User: A leucine on one of the target's helices lies amid arginine, phenylalanine and leucine side chains from my minibinder. The target is a bacterial PD-(D/E)XK nuclease superfamily protein.

Target: MPLFNLFDKFHQIVRQLRYRYDSRETLNVHDEYDMQNLLHSLLHLYFDDIRPEEWTPSYAGKSSRMDFLLKDYKIIIEVKKTRKGLTERELGTQLIDDIARYKSHPDCETLLCFTYDPEGLIGNPRGLENDLNRQEENGLNVKVIIRP

Starting binder: MGRRVRRFFRELFKLYERDRREERRREDDDDDDDDDDDDEEFEEDLEEFKDALKDVLEEFAGDSGTDVDEFRAYVDEEFEEWLKVFRKRRRKR

Computed backbone of the complex, before any changes:
């Protein structure tokens, strides 16, 4: 799956774009918004129709949370970035809430929850993935992917 | 195929310009000197960025169904088009 390969390599891409020149950084991913925008550009290499689900930039400068819909594939990608002050329990609750919300979405057969944890704030990322990953024959397929 | 690379570059470049604009606000002053040193530094930054992109994207070309050499050619072409646009904008300012 080219999409999973992209998630696997996302941190390496961020590092290569940041540390190309040791005295000068070229592109930095500081927050979830930067992560969303970088991922959005990378998705254009694979997909022609990428729609932010209900995302609309506000003229007043408010940023909106962006979820990606790959409508032709019935995939929704939910993106999160860890930060200091967000506990692993709070992250798990947010992921469970997202899963529950998208179960009734008419265009969604697969939910990919990509969490970027460059500082390693999640103590057991594989355990959290295993707790939340599900494949149901008549329900939503859920893949939680925490990288690195 | 070229359209995918063009869209990728457009979106990524918006992020790059936003990041650079935020750094200018923090450094203050001044202005426009518009001197050639700033232009040369910017173009060097873009070449470094282009080289990093080509290295990173080579692995993704097979996943997207595009030949690696074709991807590289599209990256080079799109980068040159953006350089022309940037050179025009700086001269108009």
């Amino acid at each position: 799956m080219p999409l999973f390969n992209l998630f696997d390599k996302f941190h390496q891409i961020v590092r290569q774009l940041r540390y190309r020149y040791d005295s000068r950084e070229t592109l930095n991913v500081h927050d979830e918004y930067d992560m969303q925008n970088l991922l959005h550009s990378l998705l254009h290499l694979y997909f022609d129709d990428i729609r932010p689900e209900e995302w609309t930039p506000s003229y007043a400068g408010k940023s909106s949370r962006m979820d990606f819909l790959l409508k032709d594939y019935k995939i929704i990608i939910e993106v999160k970035k860890t930060r200091k002050g967000l506990t692993e329990r709070e992250l798990g609750t947010q992921l469970i809430d997202d899963i529950a919300r998208y179960k009734s979405h008419p265009d969604c057969e697969t939910l990919l929850c990509f969490t970027y944890d460059p500082e390693g704030l999640i103590g057991n990322p594989r355990g959290l993935e295993n707790d939340l990953n599900r494949q149901e024959e008549n329900g939503l397929n859920v893949k939680v992917i925490i990288r690195p | 195929m070229g359209r995918r690379v063009r869209r990728f570059f457009r979106e990524l470049f918006k992020l790059y310009e936003r990041d650079r604009r935020e750094e200018r606000r923090r450094e203050d002053d001044d202005d426009d000197d518009d001197d050639d040193d700033d232009d040369e530094e910017f173009e060097e930054d873009l070449e470094e960025f282009k080289d990093a992109l080509k290295d990173v994207l080579e692995e993704f070309a097979g996943d997207s169904g595009t030949d690696v050499d074709e991807f590289r050619a599209y990256v080079d072409e799109e980068f040159e088009e953006w350089l022309k646009v940037f050179r025009k904008r700086r001269r108009k300012r």

Binder Leu12 grazes target Leu27, Leu38 and Ser41. Tell me plainly whether Leu12Val helps or harms binding.

Reply: Every structure and binding effect here is computed, not measured. Neither, really, is the prediction. The shorter valine loses its light touch on target Leu38, apparently at little cost. The parent sequence, our best so far, changes only when a variant beats it.

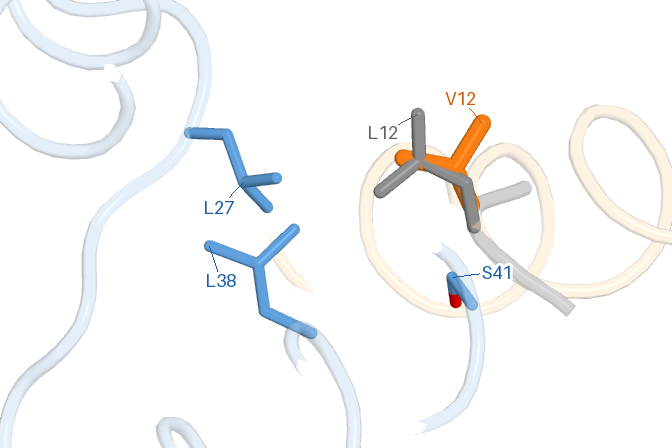
Leu12Val is shown with the old side chain gray, the new one orange, and target Leu27, Leu38 and Ser41 blue. These views use one predicted model apiece and draw its polar contacts as dashes; the description keeps to bonds found in a majority of the models.

User: Binder Arg4 pairs with target Asp48, and binder Leu57 meets target Leu45. Say we engineered in Arg4His, Leu12Met, Asp55Glu and Leu57Met. Gain, loss, or no real change?

Reply: No real change is predicted. His4 hydrogen-bonds to target Asp48, Met12 meets target Leu38 and Ser41, and Glu55 pairs with target Arg20, but Met57 disengages. Gains and losses may cancel.

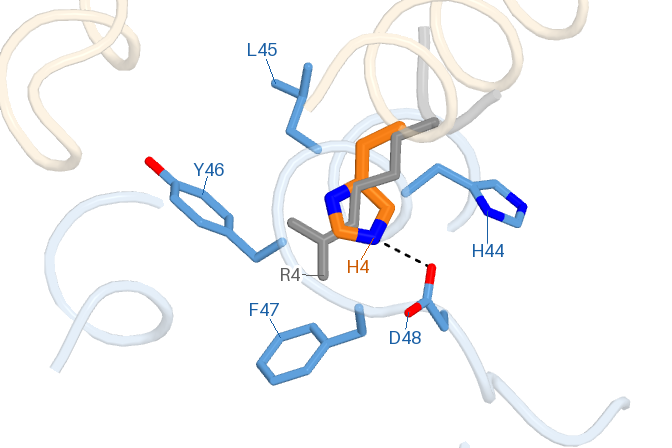
Arg4His is shown with target His44, Leu45 and Asp48.

User: Binder Phe8 rests against target Ser41, Leu42 and Leu45. Is binding better with Phe8Tyr, Asp19Glu and Asp51Tyr?

Reply: No, it is predicted to be far worse, with no reliable pose. Burying tyrosine's hydroxyl could be costly, but no single swap can be blamed.

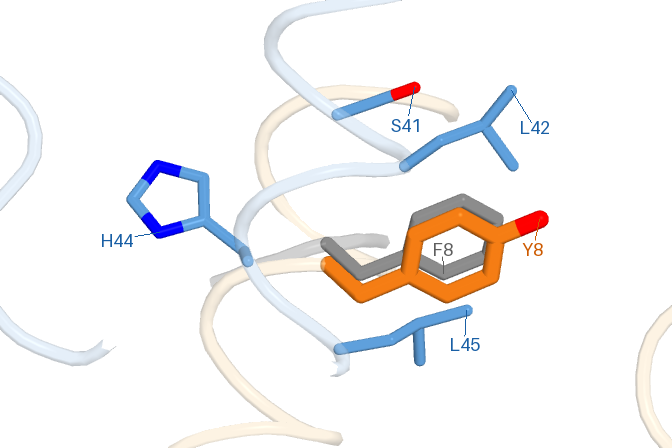
Phe8Tyr is shown with target Ser41, Leu42 and Leu45.

User: Glu48, on the binder's second helix, leans on target Tyr21. Does Glu48Gln help or harm?

Reply: Neither, by prediction. Glutamine only brushes target Arg24 and Thr26, so the charge seems dispensable here.

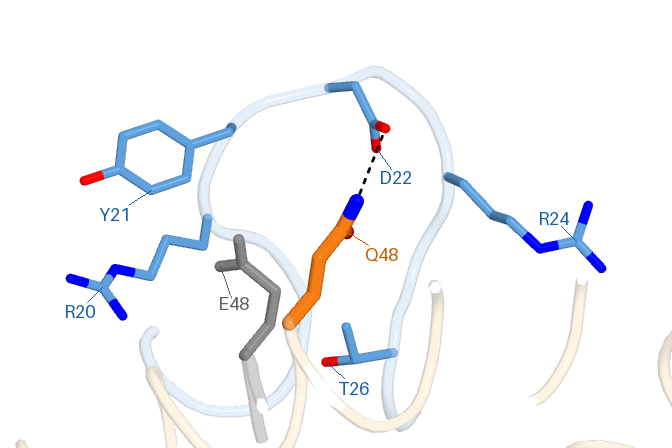
Glu48Gln is shown with target Tyr21, Arg24 and Thr26.

User: Say we put Leu12Trp into the first helix, where leucine skims target Leu38. Gain, loss, or no change?

Reply: A predicted loss. No dependable pose emerges; tryptophan may be too bulky for this space.

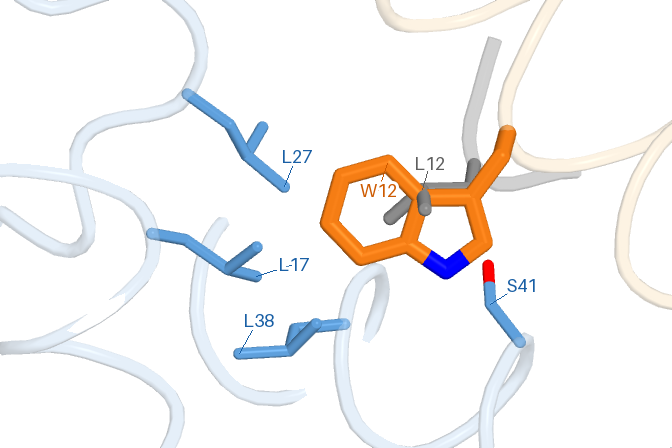
Leu12Trp is shown with target Leu17, Leu27, Leu38 and Ser41.

User: Binder Asp19 just reaches target loop residues Thr26, Asn28 and His30. Is binding better with Asp19Gln?

Reply: Yes, better in the model, and this becomes the parent sequence. Gln19 hydrogen-bonds to target Asp34 and the Asn28 backbone, probably because its longer, neutral side chain donates bonds that aspartate cannot.

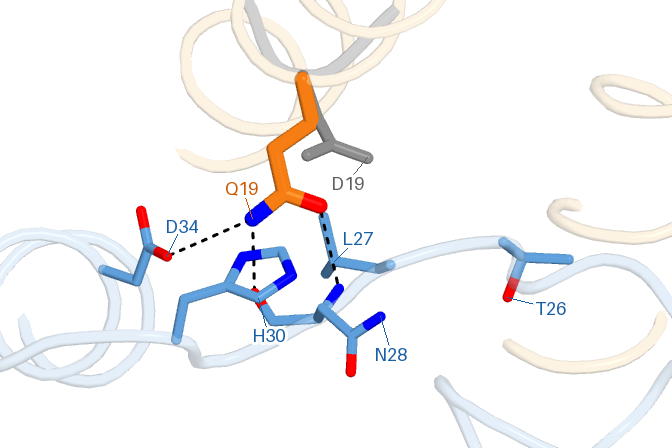
Asp19Gln is shown with target Asn28 and Asp34.

User: Binder Leu15 contacts target Leu27, Asp34, Asn37 and Leu38, Glu44 has no steady partner, and Phe60 meets target Ile13. Do Leu15Met, Glu44Leu and Phe60Leu help or harm?

Reply: They help predicted binding greatly, and all are carried forward. Their own partners are unchanged, but binder Leu12 settles against target Leu27 and Ser41, and binder Tyr16 against target Thr26. The first helix may seat better, though no swap can take sole credit.

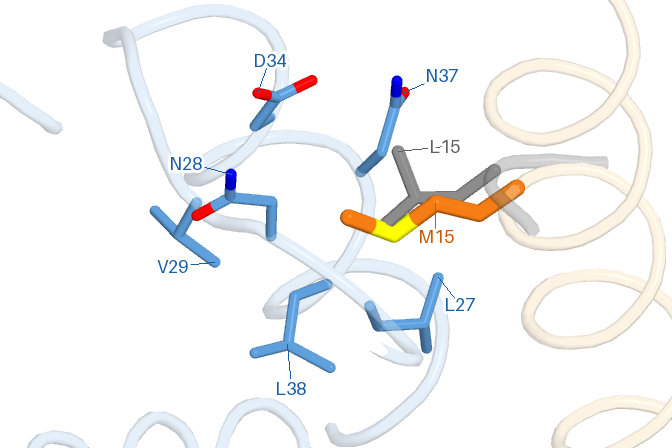
Leu15Met is shown with target Leu27, Asp34, Asn37 and Leu38.

User: Binder Phe8 and Met15 cover target leucines, binder Arg20 bonds to the target's loop backbone, and Glu23 pairs with target Arg24. With Phe8Trp, Met15Glu, Arg20Glu and Glu23Asp, gain, loss, or no change?

Reply: A large predicted loss. Trp8 keeps its partners, but Glu20 and Asp23 let go. Glu15 sits near target Asp34, where repulsion may contribute.

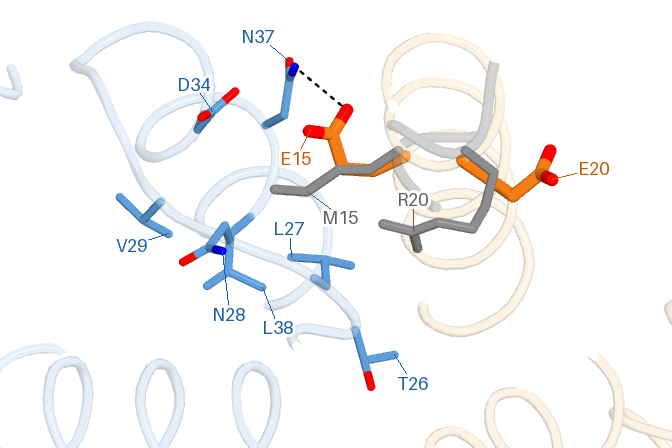
Met15Glu and Arg20Glu are shown with target Thr26, Leu27, Asp34 and Asn37.

User: Binder Gln19 bonds to the backbone of target Asn28. Is binding better with Gln19Ser?

Reply: No, far worse, as modelled. Serine loses that bond and only skims the loop, suggesting that reach matters.

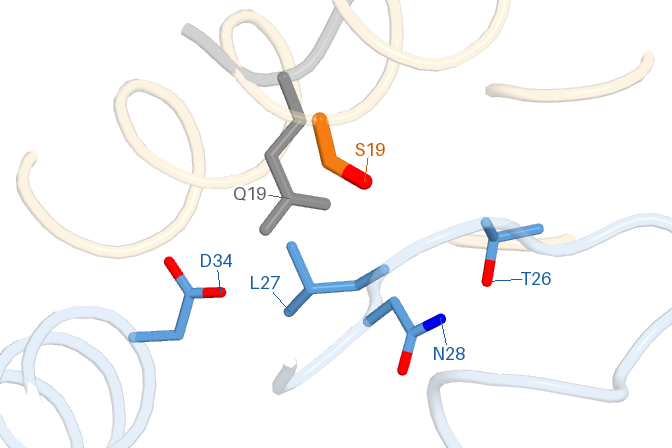
Gln19Ser is shown with target Thr26, Leu27 and Asn28.

User: Binder Glu11 meets target His40 and Ser41, Glu48 holds target Arg20 and Tyr21, and Phe49 meets target Thr26. Do Glu11Gly, Glu48Asp and Phe49Leu help or harm?

Reply: They harm predicted binding. Leu49 keeps its partner, but binder Asp48 loses the salt bridge and hydrogen bond. Glycine gives up most contact and may also loosen the helix.

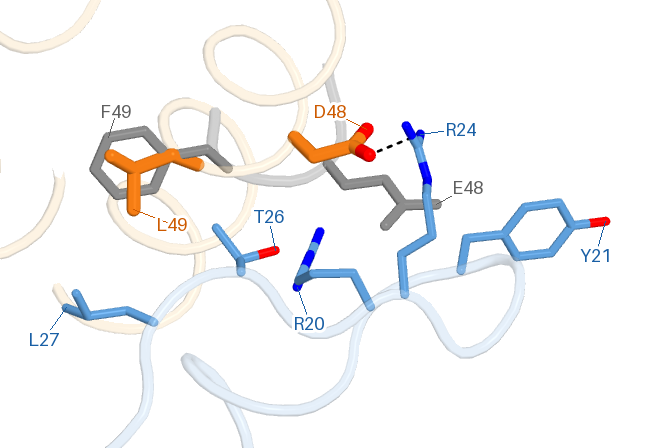
Glu48Asp and Phe49Leu are shown with target Arg20, Tyr21 and Thr26.

User: Binder Arg18 pairs with target Asp34, Glu48 with target Arg20, and Asp55 grazes target Gln16. Say we made Arg18Met, Glu48Tyr and Asp55Ser. Gain, loss, or no change?

Reply: No real change is expected. Both salt bridges go, but Tyr48 lies against target Arg20 and Tyr21, perhaps compensating.

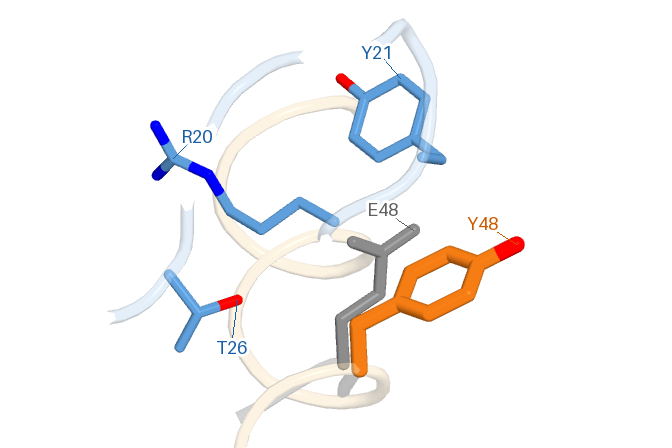
Glu48Tyr is shown with target Arg20 and Tyr21.

User: Binder Tyr16 rests on target Thr26 and Leu27. Is binding better with Tyr16Phe, Leu44Met and Asp55Glu?

Reply: No, the prediction is worse. Glu55 pairs with target Arg20, but Phe16 loses target Leu27. The missing hydroxyl may matter, as may replacing Leu44.

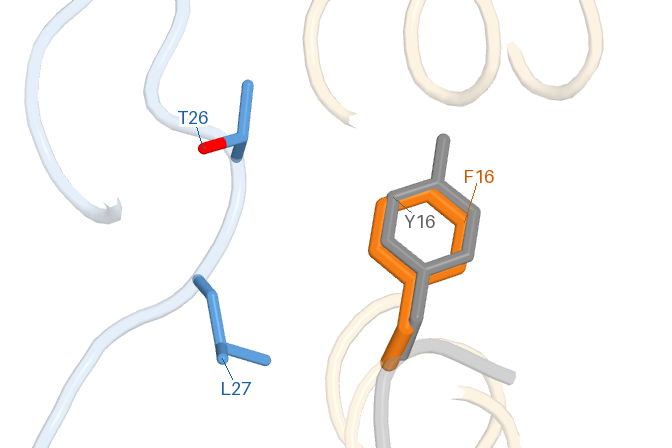
Tyr16Phe is shown with target Thr26 and Leu27.

User: Binder Leu44 has no lasting target contact. Does Leu44Thr help or harm?

Reply: It harms computed binding. Threonine has no partner either, so the contacts offer no clear explanation. Its branching near the backbone may weaken the second helix.

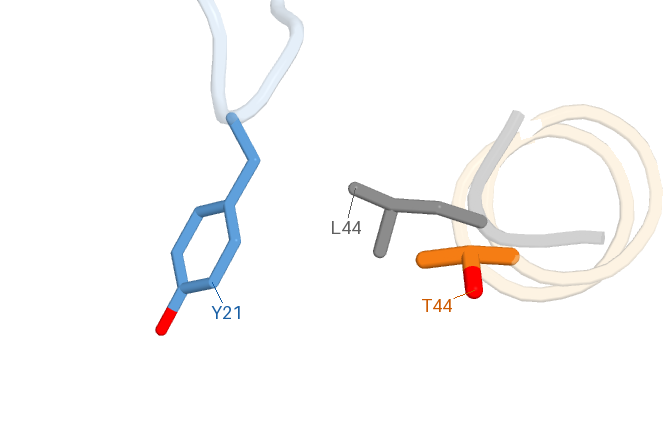
Leu44Thr is shown with target Tyr21.

User: Binder Glu41 forms a salt bridge with target Arg24. With Glu41Gln, gain, loss, or no change?

Reply: A modelled loss. Glutamine is similar in size but hardly engages the arginine, so the charge probably matters.

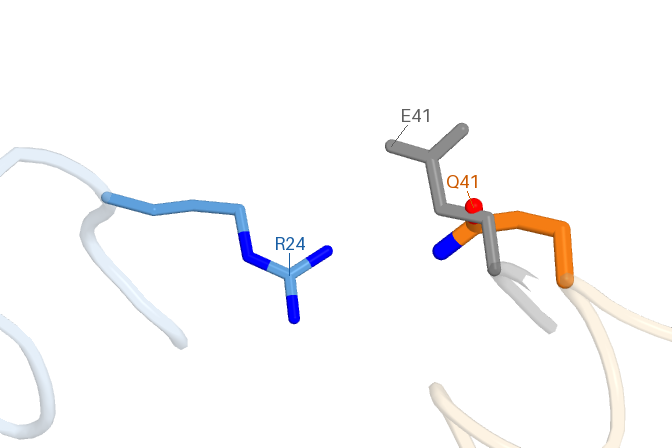
Glu41Gln is shown with target Arg24, the old binder laid onto the new pose.

User: Binder Arg20 bonds to the target loop, Asp45 pairs with target Arg24, Glu48 with target Arg20, and Ser64 brushes target Tyr46. Is binding better with Arg20Leu, Asp45Lys, Glu48Asp and Ser64Phe?

Reply: Yes, predicted binding improves, making this variant the parent sequence. Leu20 disengages, while Lys45 lies along target Arg24, which now pairs with binder Asp48. Phe64 covers target Leu45 and Tyr46, plausibly burying more nonpolar surface, though its effect is not isolated.

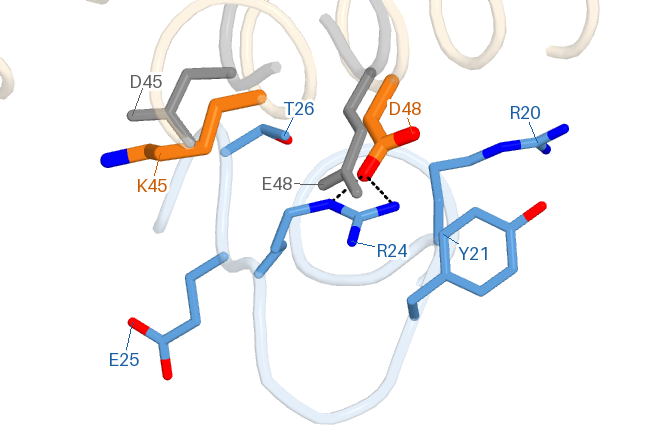
Glu48Asp and Asp45Lys are shown with target Arg20, Tyr21 and Arg24.

User: Binder Met1 has no steady partner, Arg4 pairs with target Asp48, and Leu53 grazes target Leu17. Do Met1Pro, Arg4Tyr and Leu53Lys help or harm?

Reply: They harm predicted binding severely. Tyr4 trades the salt bridge for a hydrogen bond. Lys53 bonds to the backbone of target Gln16 but brings a charge beside nonpolar Leu17. Either change could contribute.

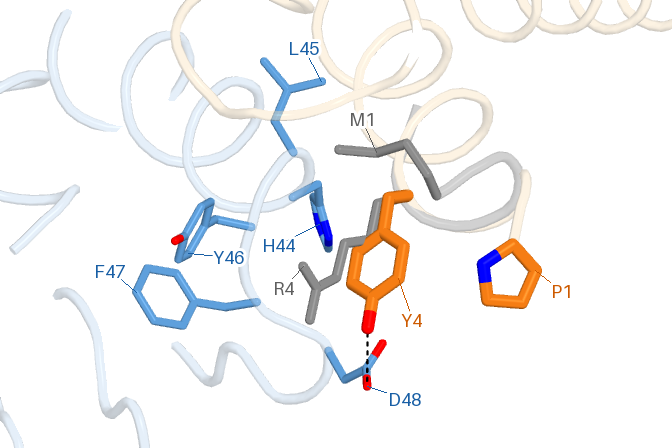
Arg4Tyr and Met1Pro are shown with target His44, Leu45, Tyr46 and Asp48.

User: Which design comes out best, and what does this target want?

Reply: The best carries Leu15Met, Asp19Gln, Arg20Leu, Glu44Leu, Asp45Lys, Glu48Asp, Phe60Leu and Ser64Phe. It is predicted to bind far better than the start, with a confidently modelled interface.

Final binder: MGRRVRRFFRELFKMYERQLREERRREDDDDDDDDDDDDEEFELKLEDFKDALKDVLEELAGDFGTDVDEFRAYVDEEFEEWLKVFRKRRRKR

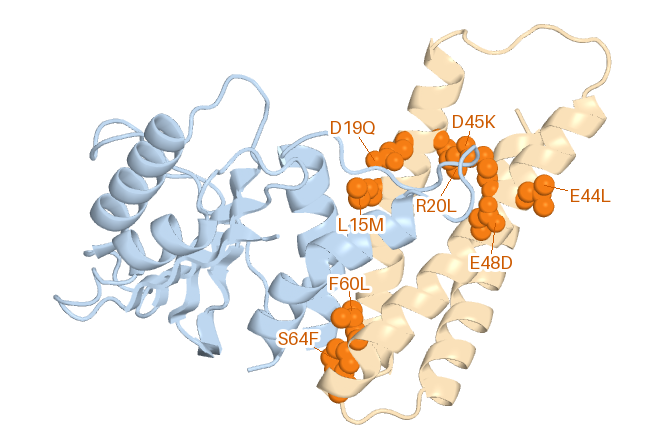
The final complex shows the target pale blue, the binder pale orange, and side chains that differ from the start as orange spheres.

The predictions favor nonpolar side chains over the target's helices: binder Phe8, Leu57 and Phe64 around target Leu45, Met15 against target Leu38, and Val56 and Leu60 on target Ile13. Along the target's loop, they favor binder Tyr16, the long hydrogen-bond donor Gln19, and an acid at binder position 41 facing target Arg24. Binder Arg4 and Asp55 complement target Asp48 and Arg20.

Single swaps give the clearest support to binder Gln19, Glu41 and Leu44, and argue against tryptophan at 12, a short side chain at 19 and threonine at 44. Less certainly, the combined variants argue against tyrosine at binder position 8, glycine at 11, and charges at 15 or 53.